Designing a nanobody against a DUF4326 domain-containing protein

The target is a DUF4326 domain-containing protein from Actinomycetes: MTLIRPRRITRQRTRGWRKPAAAVIVDRTSRWGNPFTVAAALAASEDQARALCREQYRRWITEAVPGQPDVLGSGRRTFDRRWVRAHLHELRGRVLCCPCPAGSPCHADVLGELADLCA

The starting binder is a nanobody, numbered sequentially along its chain: DVQLQESGGGSVQAGGSLTLSCTASGLISFLHVFGWYRQAPGKERELIATILNEPSPMYKDSVQGRFIITRDNTGDNTKSTVTLQMNRLKPEDTAVYYCNTANMVSGRETWGQGTRVTVSS

Here is the predicted structure of the unmutated complex.
Amino acid sequence: MTLIRPRRITRQRTRGWRKPAAAVIVDRTSRWGNPFTVAAALAASEDQARALCREQYRRWITEAVPGQPDVLGSGRRTFDRRWVRAHLHELRGRVLCCPCPAGSPCHADVLGELADLCA
Amino acid sequence: DVQLQESGGGSVQAGGSLTLSCTASGLISFLHVFGWYRQAPGKERELIATILNEPSPMYKDSVQGRFIITRDNTGDNTKSTVTLQMNRLKPEDTAVYYCNTANMVSGRETWGQGTRVTVSS
């Protein structure tokens, strides 16, 4: 049986755009956010920077590198990978909303993949 | 705080090879990305290679296939050595080469002092 996976949409900056009521915000204003910033990535293009941030998020959330902190702080915000992993089931069937352009790398891709793996 | 020490620059004939080294010390972790930049005379500084805490390098097209960036993380989170192996060097590779690291969470950057590479015809 094929599970419904979260669909990703791009948050628009245009006047009048509204987030769909059922969408989950996964940018840095929520606990679902990516602590790795595009601005701090050493990359030749924005998409390369987004790809680096997505890869770092994947490694962090999946614990691919041992001994790393569970909680990462950036200014006034904290991101806790234990909380994310414990709540991934909440993303099943939900649309994930982030500012990344359609087709560009985004940590929302990782969240969607992991949510699809939940039973 | 992070500190970078670069080495390995020098003069070489076209077709030759050089290895640049960048030793990072201080609070280094998987949060840090490393890059090599270069600045040729009269040109803007350009990023030529990037590497994360695991082998996943990215290269500018002009050096792809000739340059190899590697990262060796000794210990948990105290030191990293980043190496740029430069092969089949051309006169247009003549530049000052800079090591740079950034903490991808905090945004804090650290730059090396630069090391000069000269490639003669």

All structures and binding effects here are computer predictions, not measurements.

1. Q: Is the L52H + S56A design predicted to bind the target better or worse than the starting binder? A: Far worse. In CDR2, the binder's L52 lies against the target's helical residues L52, E55 and Q56, while S56 only grazes target R59. The new design has no reliable binding pose. A polar histidine may be a poor substitute for leucine against this helix, but the two changes cannot be separated, and both are dropped.

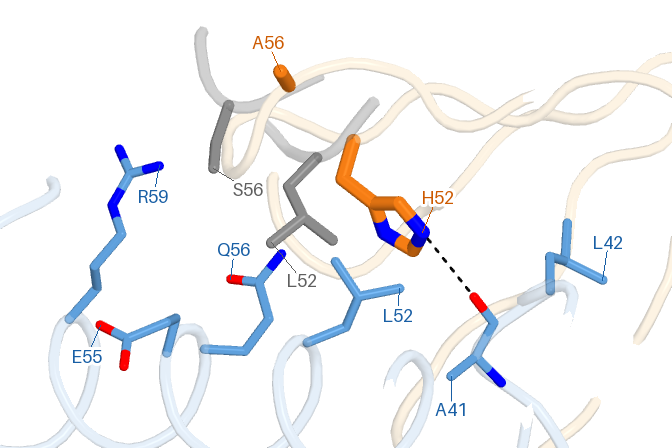
L52H + S56A near target L52, E55, Q56 and R59, with old side chains gray, new ones orange and target residues blue. Here and below, any dashes link polar atoms that lie close in one sampled model; the text counts only contacts that most of the models share.

2. Q: What is the predicted binding consequence of L31T + L52N? A: Decline. In CDR1, L31 touches target F36 and L72, whereas the shorter threonine reaches only F36. Asparagine at binder position 52 loses target E55 and Q56 and just brushes target L52. The binder's F30 picks up target P69 and L72, apparently too little to make up for replacing nonpolar leucines with polar residues. The starting binder stays.

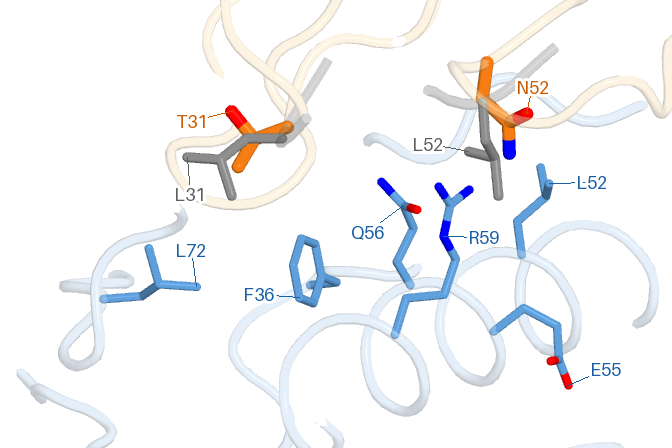
L31T + L52N with target F36, L52, E55, Q56 and L72.

3. Q: Is T101S + M104F expected to be a stronger or weaker binder than the best design so far? A: Much weaker. In CDR3, T101 hardly meets target L42, but M104 nestles among target F36, A41, L52, C53 and Q56, with its backbone hydrogen-bonded to target T37. No dependable pose is found for the new design. A rigid ring may not fit where flexible methionine does, though T101S could contribute. Neither change is kept.

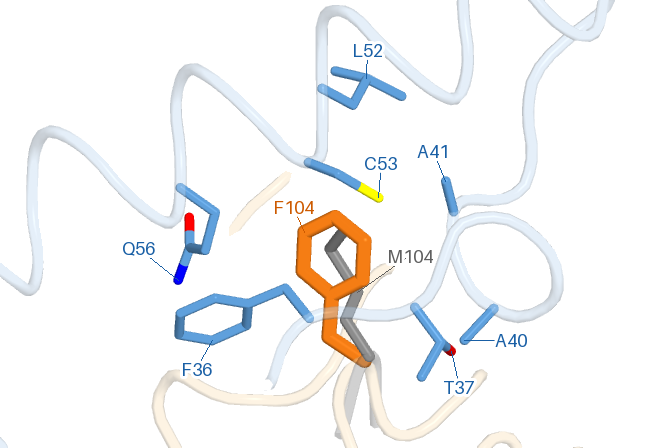
M104F among target F36, T37, A41, L52, C53 and Q56.

4. Q: Is L31T + M104K predicted to bind more tightly than the best design so far? A: No; predicted binding is far weaker. The model cannot place this design with any certainty, so there are no new contacts to read. Lysine is flexible like methionine, but would bring a charge into largely nonpolar surroundings, while threonine shortens the side chain facing target F36 and L72. Either could hurt, and both are discarded.

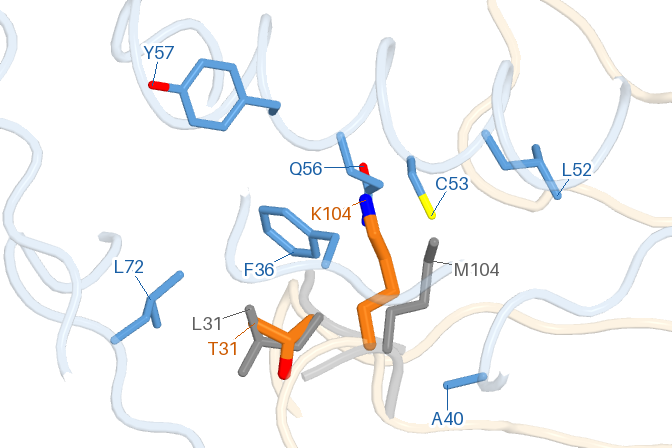
L31T + M104K laid onto the earlier design's pose, with target F36, L52, C53, Q56 and L72.

5. Q: If F30N + M58R went into the binder, would the modelled complex be more or less stable? A: Less stable. The F30 ring in CDR1 rests on target F36, W60 and Q68, and its backbone hydrogen-bonds to target Q56. Asparagine instead meets target V65 and Q68 and bonds to the P66 backbone. In CDR2, arginine at 58 keeps target L52 and trades Q48 for a salt bridge with E55, while the binder's A102 loses target L42. The new polar links seem not to repay the lost packing, so the starting binder stays.

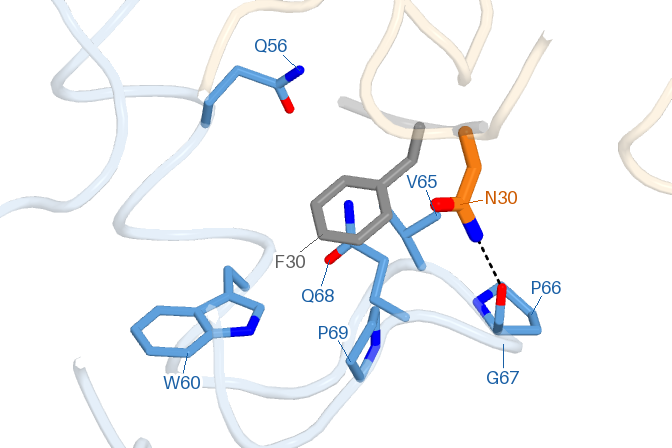
F30N with target Q56, W60, V65, P66 and Q68.

6. Q: Does M58I damage the predicted interface? A: No, it likely benefits binding. Isoleucine lies against the same target helix residues as methionine, Q48 and L52, so the contacts alone do not explain the gain. A branched, less flexible side chain may cover this patch while giving up less freedom on binding. M58I is carried forward into the best design so far.

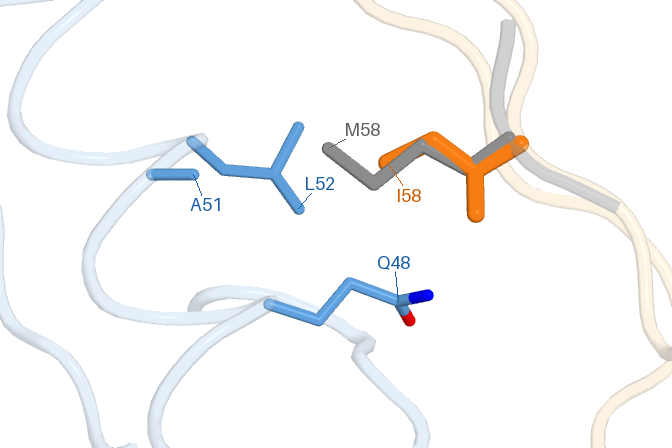
M58I beside target Q48, A51 and L52.

7. Q: Would S56T be expected to bind better or worse than the best design so far? A: Neither; about the same. This CDR2 position makes no lasting contact with the target as either serine or threonine, so the extra methyl group appears to have nothing to act on in this design. Serine stays.

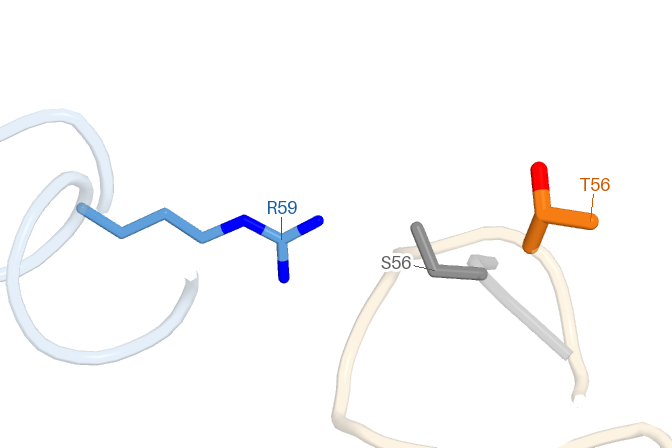
S56T with target R59.

8. Q: How would you sum up the predicted effect of F30L + F34Y on binding? A: A steep decline. Leucine at 30 keeps target V65 and Q68 and adds G67, but loses F36, W60 and Q56, including the backbone hydrogen bond. Position 34, also in CDR1, only skims target L42 with either ring. In CDR3, V105 loses its contact with target P35 and its backbone bond to target S74. This design cannot show which change is responsible, and both are dropped.

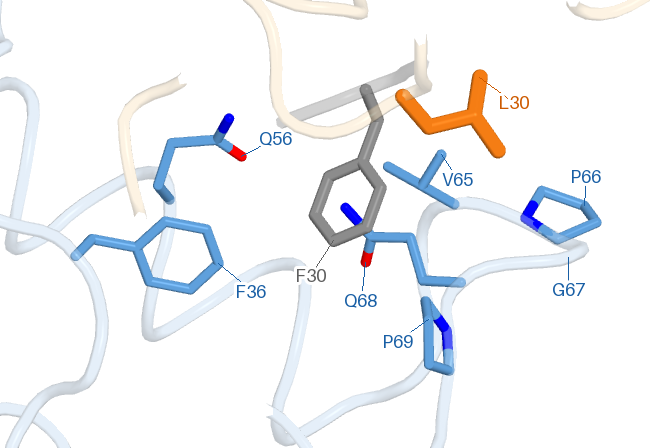
F30L with target F36, Q56, V65, G67 and Q68.

9. Q: Is L31I + G107S a stronger or weaker predicted binder than the best design so far? A: Weaker. Isoleucine at 31 holds target F36 but not L72, although the binder's F30 gains target P69 and L72. In CDR3, G107 scarcely reaches target A40, while serine there hydrogen-bonds to target T37. Elsewhere, binder L52 leaves target E55, N53 loses its bond to target R59, and M104 leaves target L52. Loosening along the helix may outweigh the new bond, and neither change is kept.

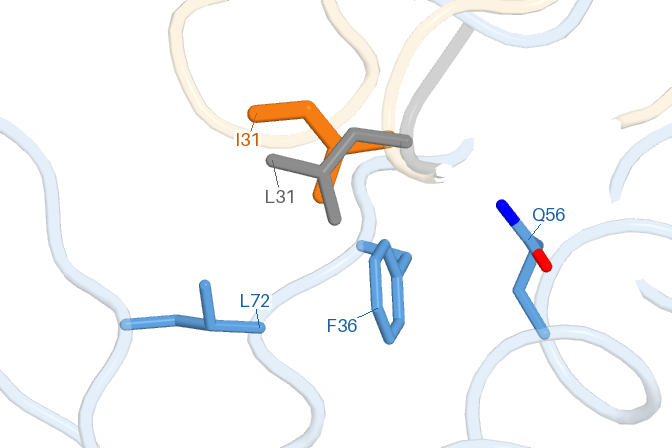
L31I with target F36, Q56 and L72.

10. Q: Does F30I + M104H bind more tightly in the model than the best design so far? A: No; modelled binding is much weaker. Both original residues have broad footprints that include target F36 and Q56, and with both replaced no trustworthy pose emerges. Histidine, like phenylalanine and lysine, may fit the methionine site badly, but F30I could share the blame. The pair is discarded.

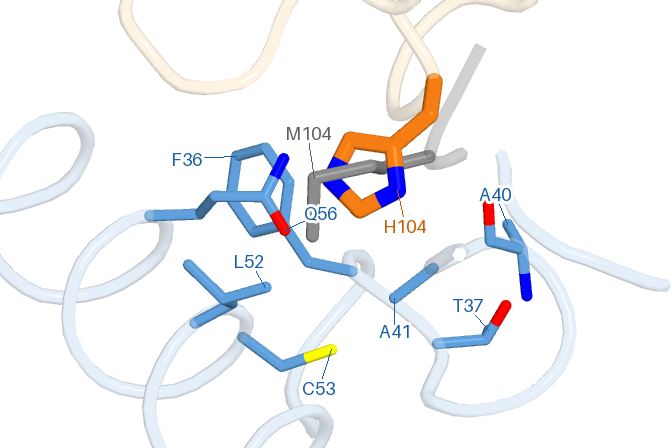
M104H among target F36, T37, A41, L52, C53 and Q56.

11. Q: With V33I + A102S in the binder, would the complex be predicted to be more or less stable? A: More stable. In CDR1, valine at 33 touches target L42, and the longer isoleucine also reaches target L52. In CDR3, serine at 102 keeps alanine's contact with target L42 and adds a hydrogen bond to the backbone of target A40. Each small addition extends an existing contact and may help, though neither is tested alone. Both join M58I in the best design so far.

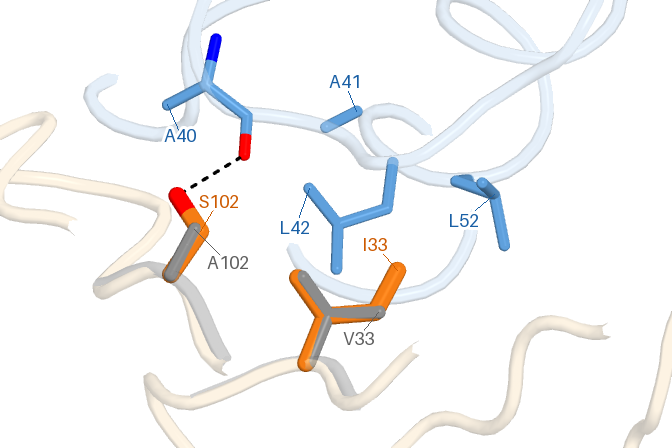
V33I + A102S with target A40, A41, L42 and L52.

12. Q: Is S56T + P57T expected to harm the interface? A: No, binding likely benefits. Neither CDR2 residue has a persistent target contact beforehand. Now T56 rests against target E55, while T57 still makes none, and the binder's V105 loses target L72 and its backbone bond to target S74. Since S56T alone made little difference in an earlier background, removing the rigid proline may let the loop bring T56 to the helix. Both changes are carried forward.

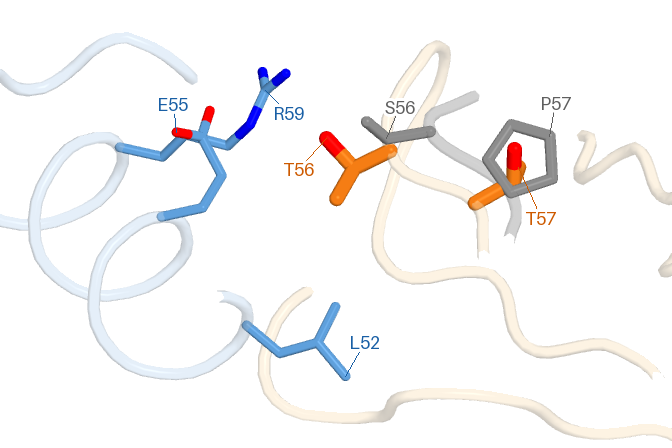
S56T + P57T near target L52, E55 and R59.

13. Q: Is F30Y + T56G predicted to bind better or worse than the best design so far? A: Far worse. The design yields no convincing pose. Tyrosine adds a hydroxyl to a ring that sits against target F36, Q56, W60 and Q68, where it may find no room or partner. Glycine removes the side chain touching target E55 and may loosen CDR2. Their effects cannot be told apart, and both are dropped.

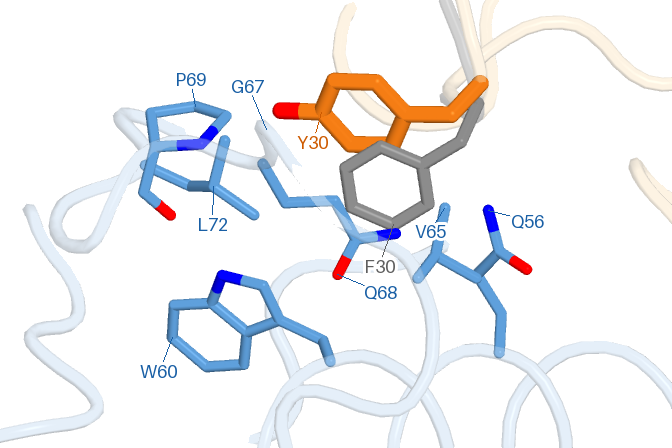
F30Y with target Q56, W60, V65, Q68 and L72.

14. Q: Briefly, what is the computed binding consequence of F30P + I33A? A: A large decline. Proline at 30 sits by target V65, G67 and Q68, without the F36 and W60 contacts or the bond to Q56. Alanine at 33 keeps target L42 but falls short of target L52. Binder L31 gains target Q68, while binder L52 loses target E55. Less nonpolar packing, perhaps with a proline-distorted CDR1, is a plausible cause. Neither change is kept.

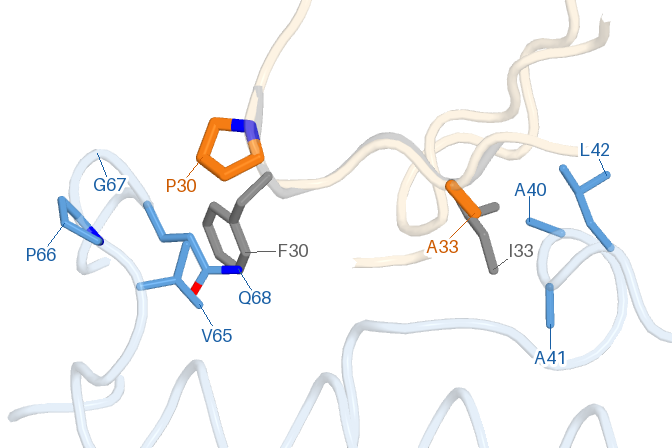
F30P + I33A with target L42, V65, G67 and Q68.

15. Q: Is F30L + L31S modelled as a stronger or weaker binder than the best design so far? A: Much weaker. Leucine at 30 retains the backbone bond to target Q56 and touches V65 and Q68, but not F36 or W60. Serine at 31 makes only glancing contact with target F36, Q56 and L72. The binder's N100 gains target L42, but CDR1 has largely let go of target F36, which may explain the loss. The pair is discarded.

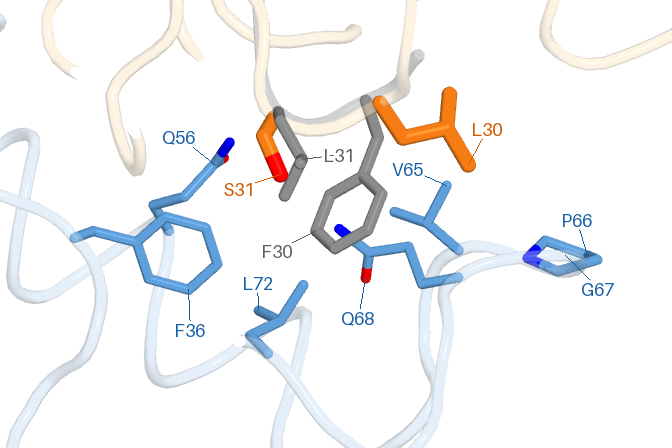
F30L + L31S with target F36, Q56, V65, Q68 and L72.

16. Q: Is F30L alone expected to bind more tightly than the best design so far? A: No, predicted binding is essentially unchanged. Leucine gives up target F36, Q56 and W60, settles against V65, G67 and Q68, and moves its backbone hydrogen bond to Q68. This alternative seat seems about as good, suggesting that the large losses in designs 8 and 15 involve the partner changes, alone or combined with F30L. Phenylalanine stays.

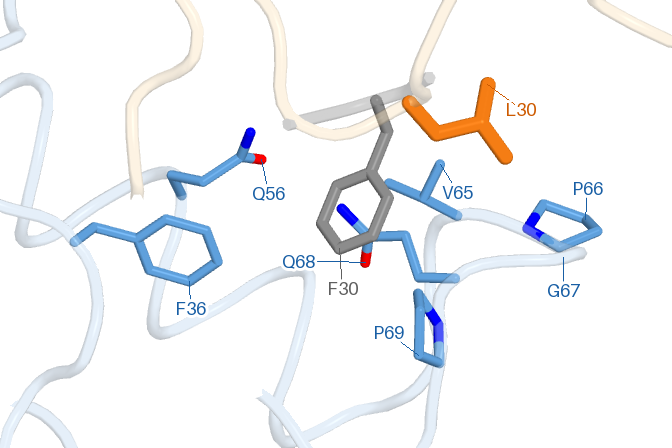
F30L with target F36, Q56, V65, G67 and Q68.

17. Q: Would L52P make the computed complex more or less stable? A: Less stable. The binder's leucine lies against target E55 and Q56, whereas proline barely reaches target L52 and Q56. Binder F30 also loses its packing on target Q56, although E54 gains target R59 and V105 regains its backbone bond to target S74. This lone change suggests that leucine's fit against the helix matters, though proline may also bend CDR2. Leucine stays.

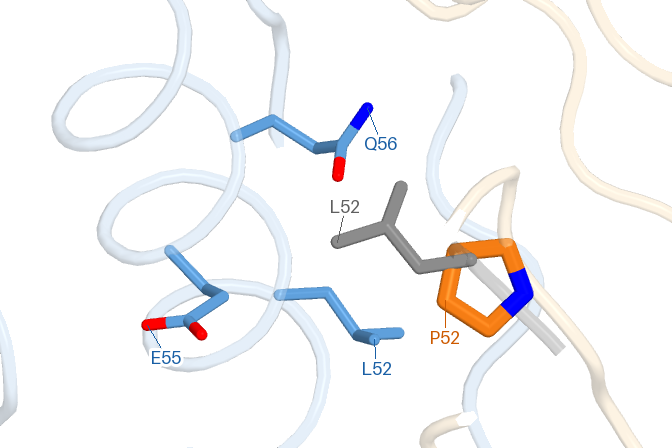
L52P beside target L52, E55 and Q56.

18. Q: Does F34W damage the modelled interface? A: No, binding likely holds. Tryptophan, like phenylalanine, only brushes target L42, so the larger ring adds no useful contact. Its tolerance suggests that bulk at 34 is not the explanation for design 8, whose large loss the contacts leave unresolved. The change is not adopted.

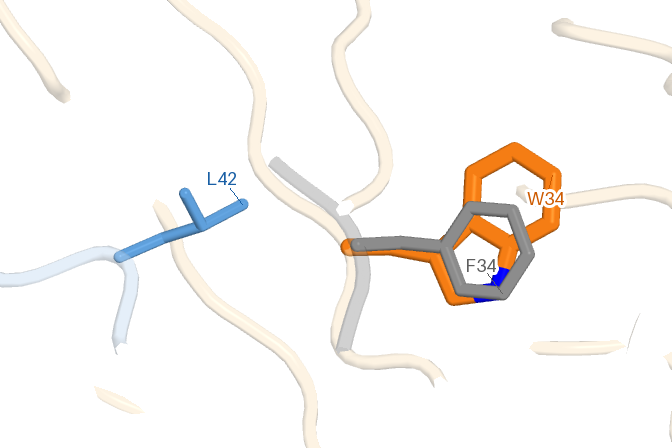
F34W near target L42.

19. Q: Would L52F + I58L be predicted to bind better or worse than the best design so far? A: Far worse. Phenylalanine at 52 touches target L52 instead of E55 and Q56. Leucine at 58 keeps target Q48 and L52 and adds A43, and the framework's L47 gains target L42. However, binder F30 loses target W60 and Q56, including its backbone bond. The bulky ring may shift the binder along the helix, though I58L could contribute. Both are dropped.

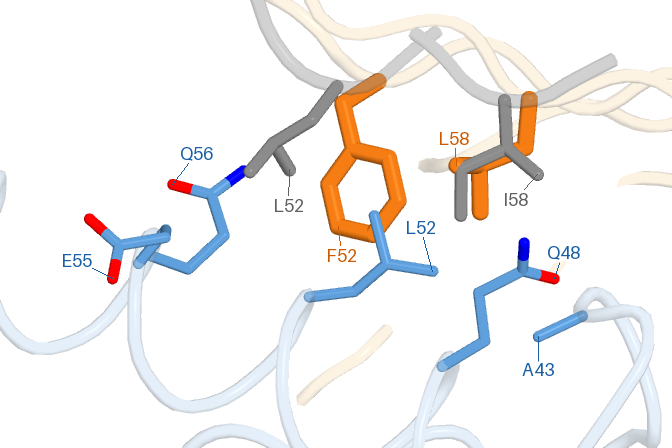
L52F + I58L with target A43, Q48, L52, E55 and Q56.

The best design overall is design 12, which carries V33I + S56T + P57T + M58I + A102S and is predicted to bind far better than the starting binder, in a confidently modelled pose: DVQLQESGGGSVQAGGSLTLSCTASGLISFLHIFGWYRQAPGKERELIATILNEPTTIYKDSVQGRFIITRDNTGDNTKSTVTLQMNRLKPEDTAVYYCNTSNMVSGRETWGQGTRVTVSS

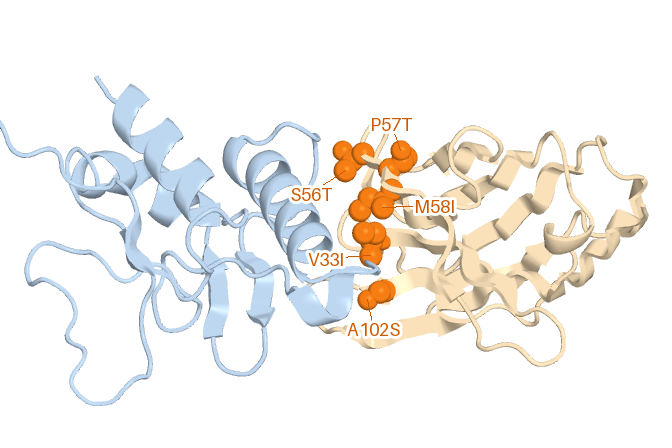
The whole final complex, with the target pale blue, the binder pale orange and the side chains that differ from the start as orange spheres.

What this target wants, according to the predictions, is closely fitted nonpolar contact around its F36, its L42 and the helix from Q48 to W60. They favor methionine at binder position 104, nestled between target F36 and that helix, and leucines at 31 and 52. Every design replacing one of these fares worse, although only L52P is tested alone. Position 30 suits phenylalanine, with leucine an acceptable substitute in the best design.

The predicted gains come from modest changes: isoleucine at binder position 58, isoleucine at 33 together with a serine at 102 that bonds to the target backbone, and threonines at 56 and 57 as a pair. The predictions argue against rings or charges at 104, shorter or differently branched residues at 31, and polar, aromatic or proline residues at 52. They also disfavor trading established packing for an isolated hydrogen bond or salt bridge.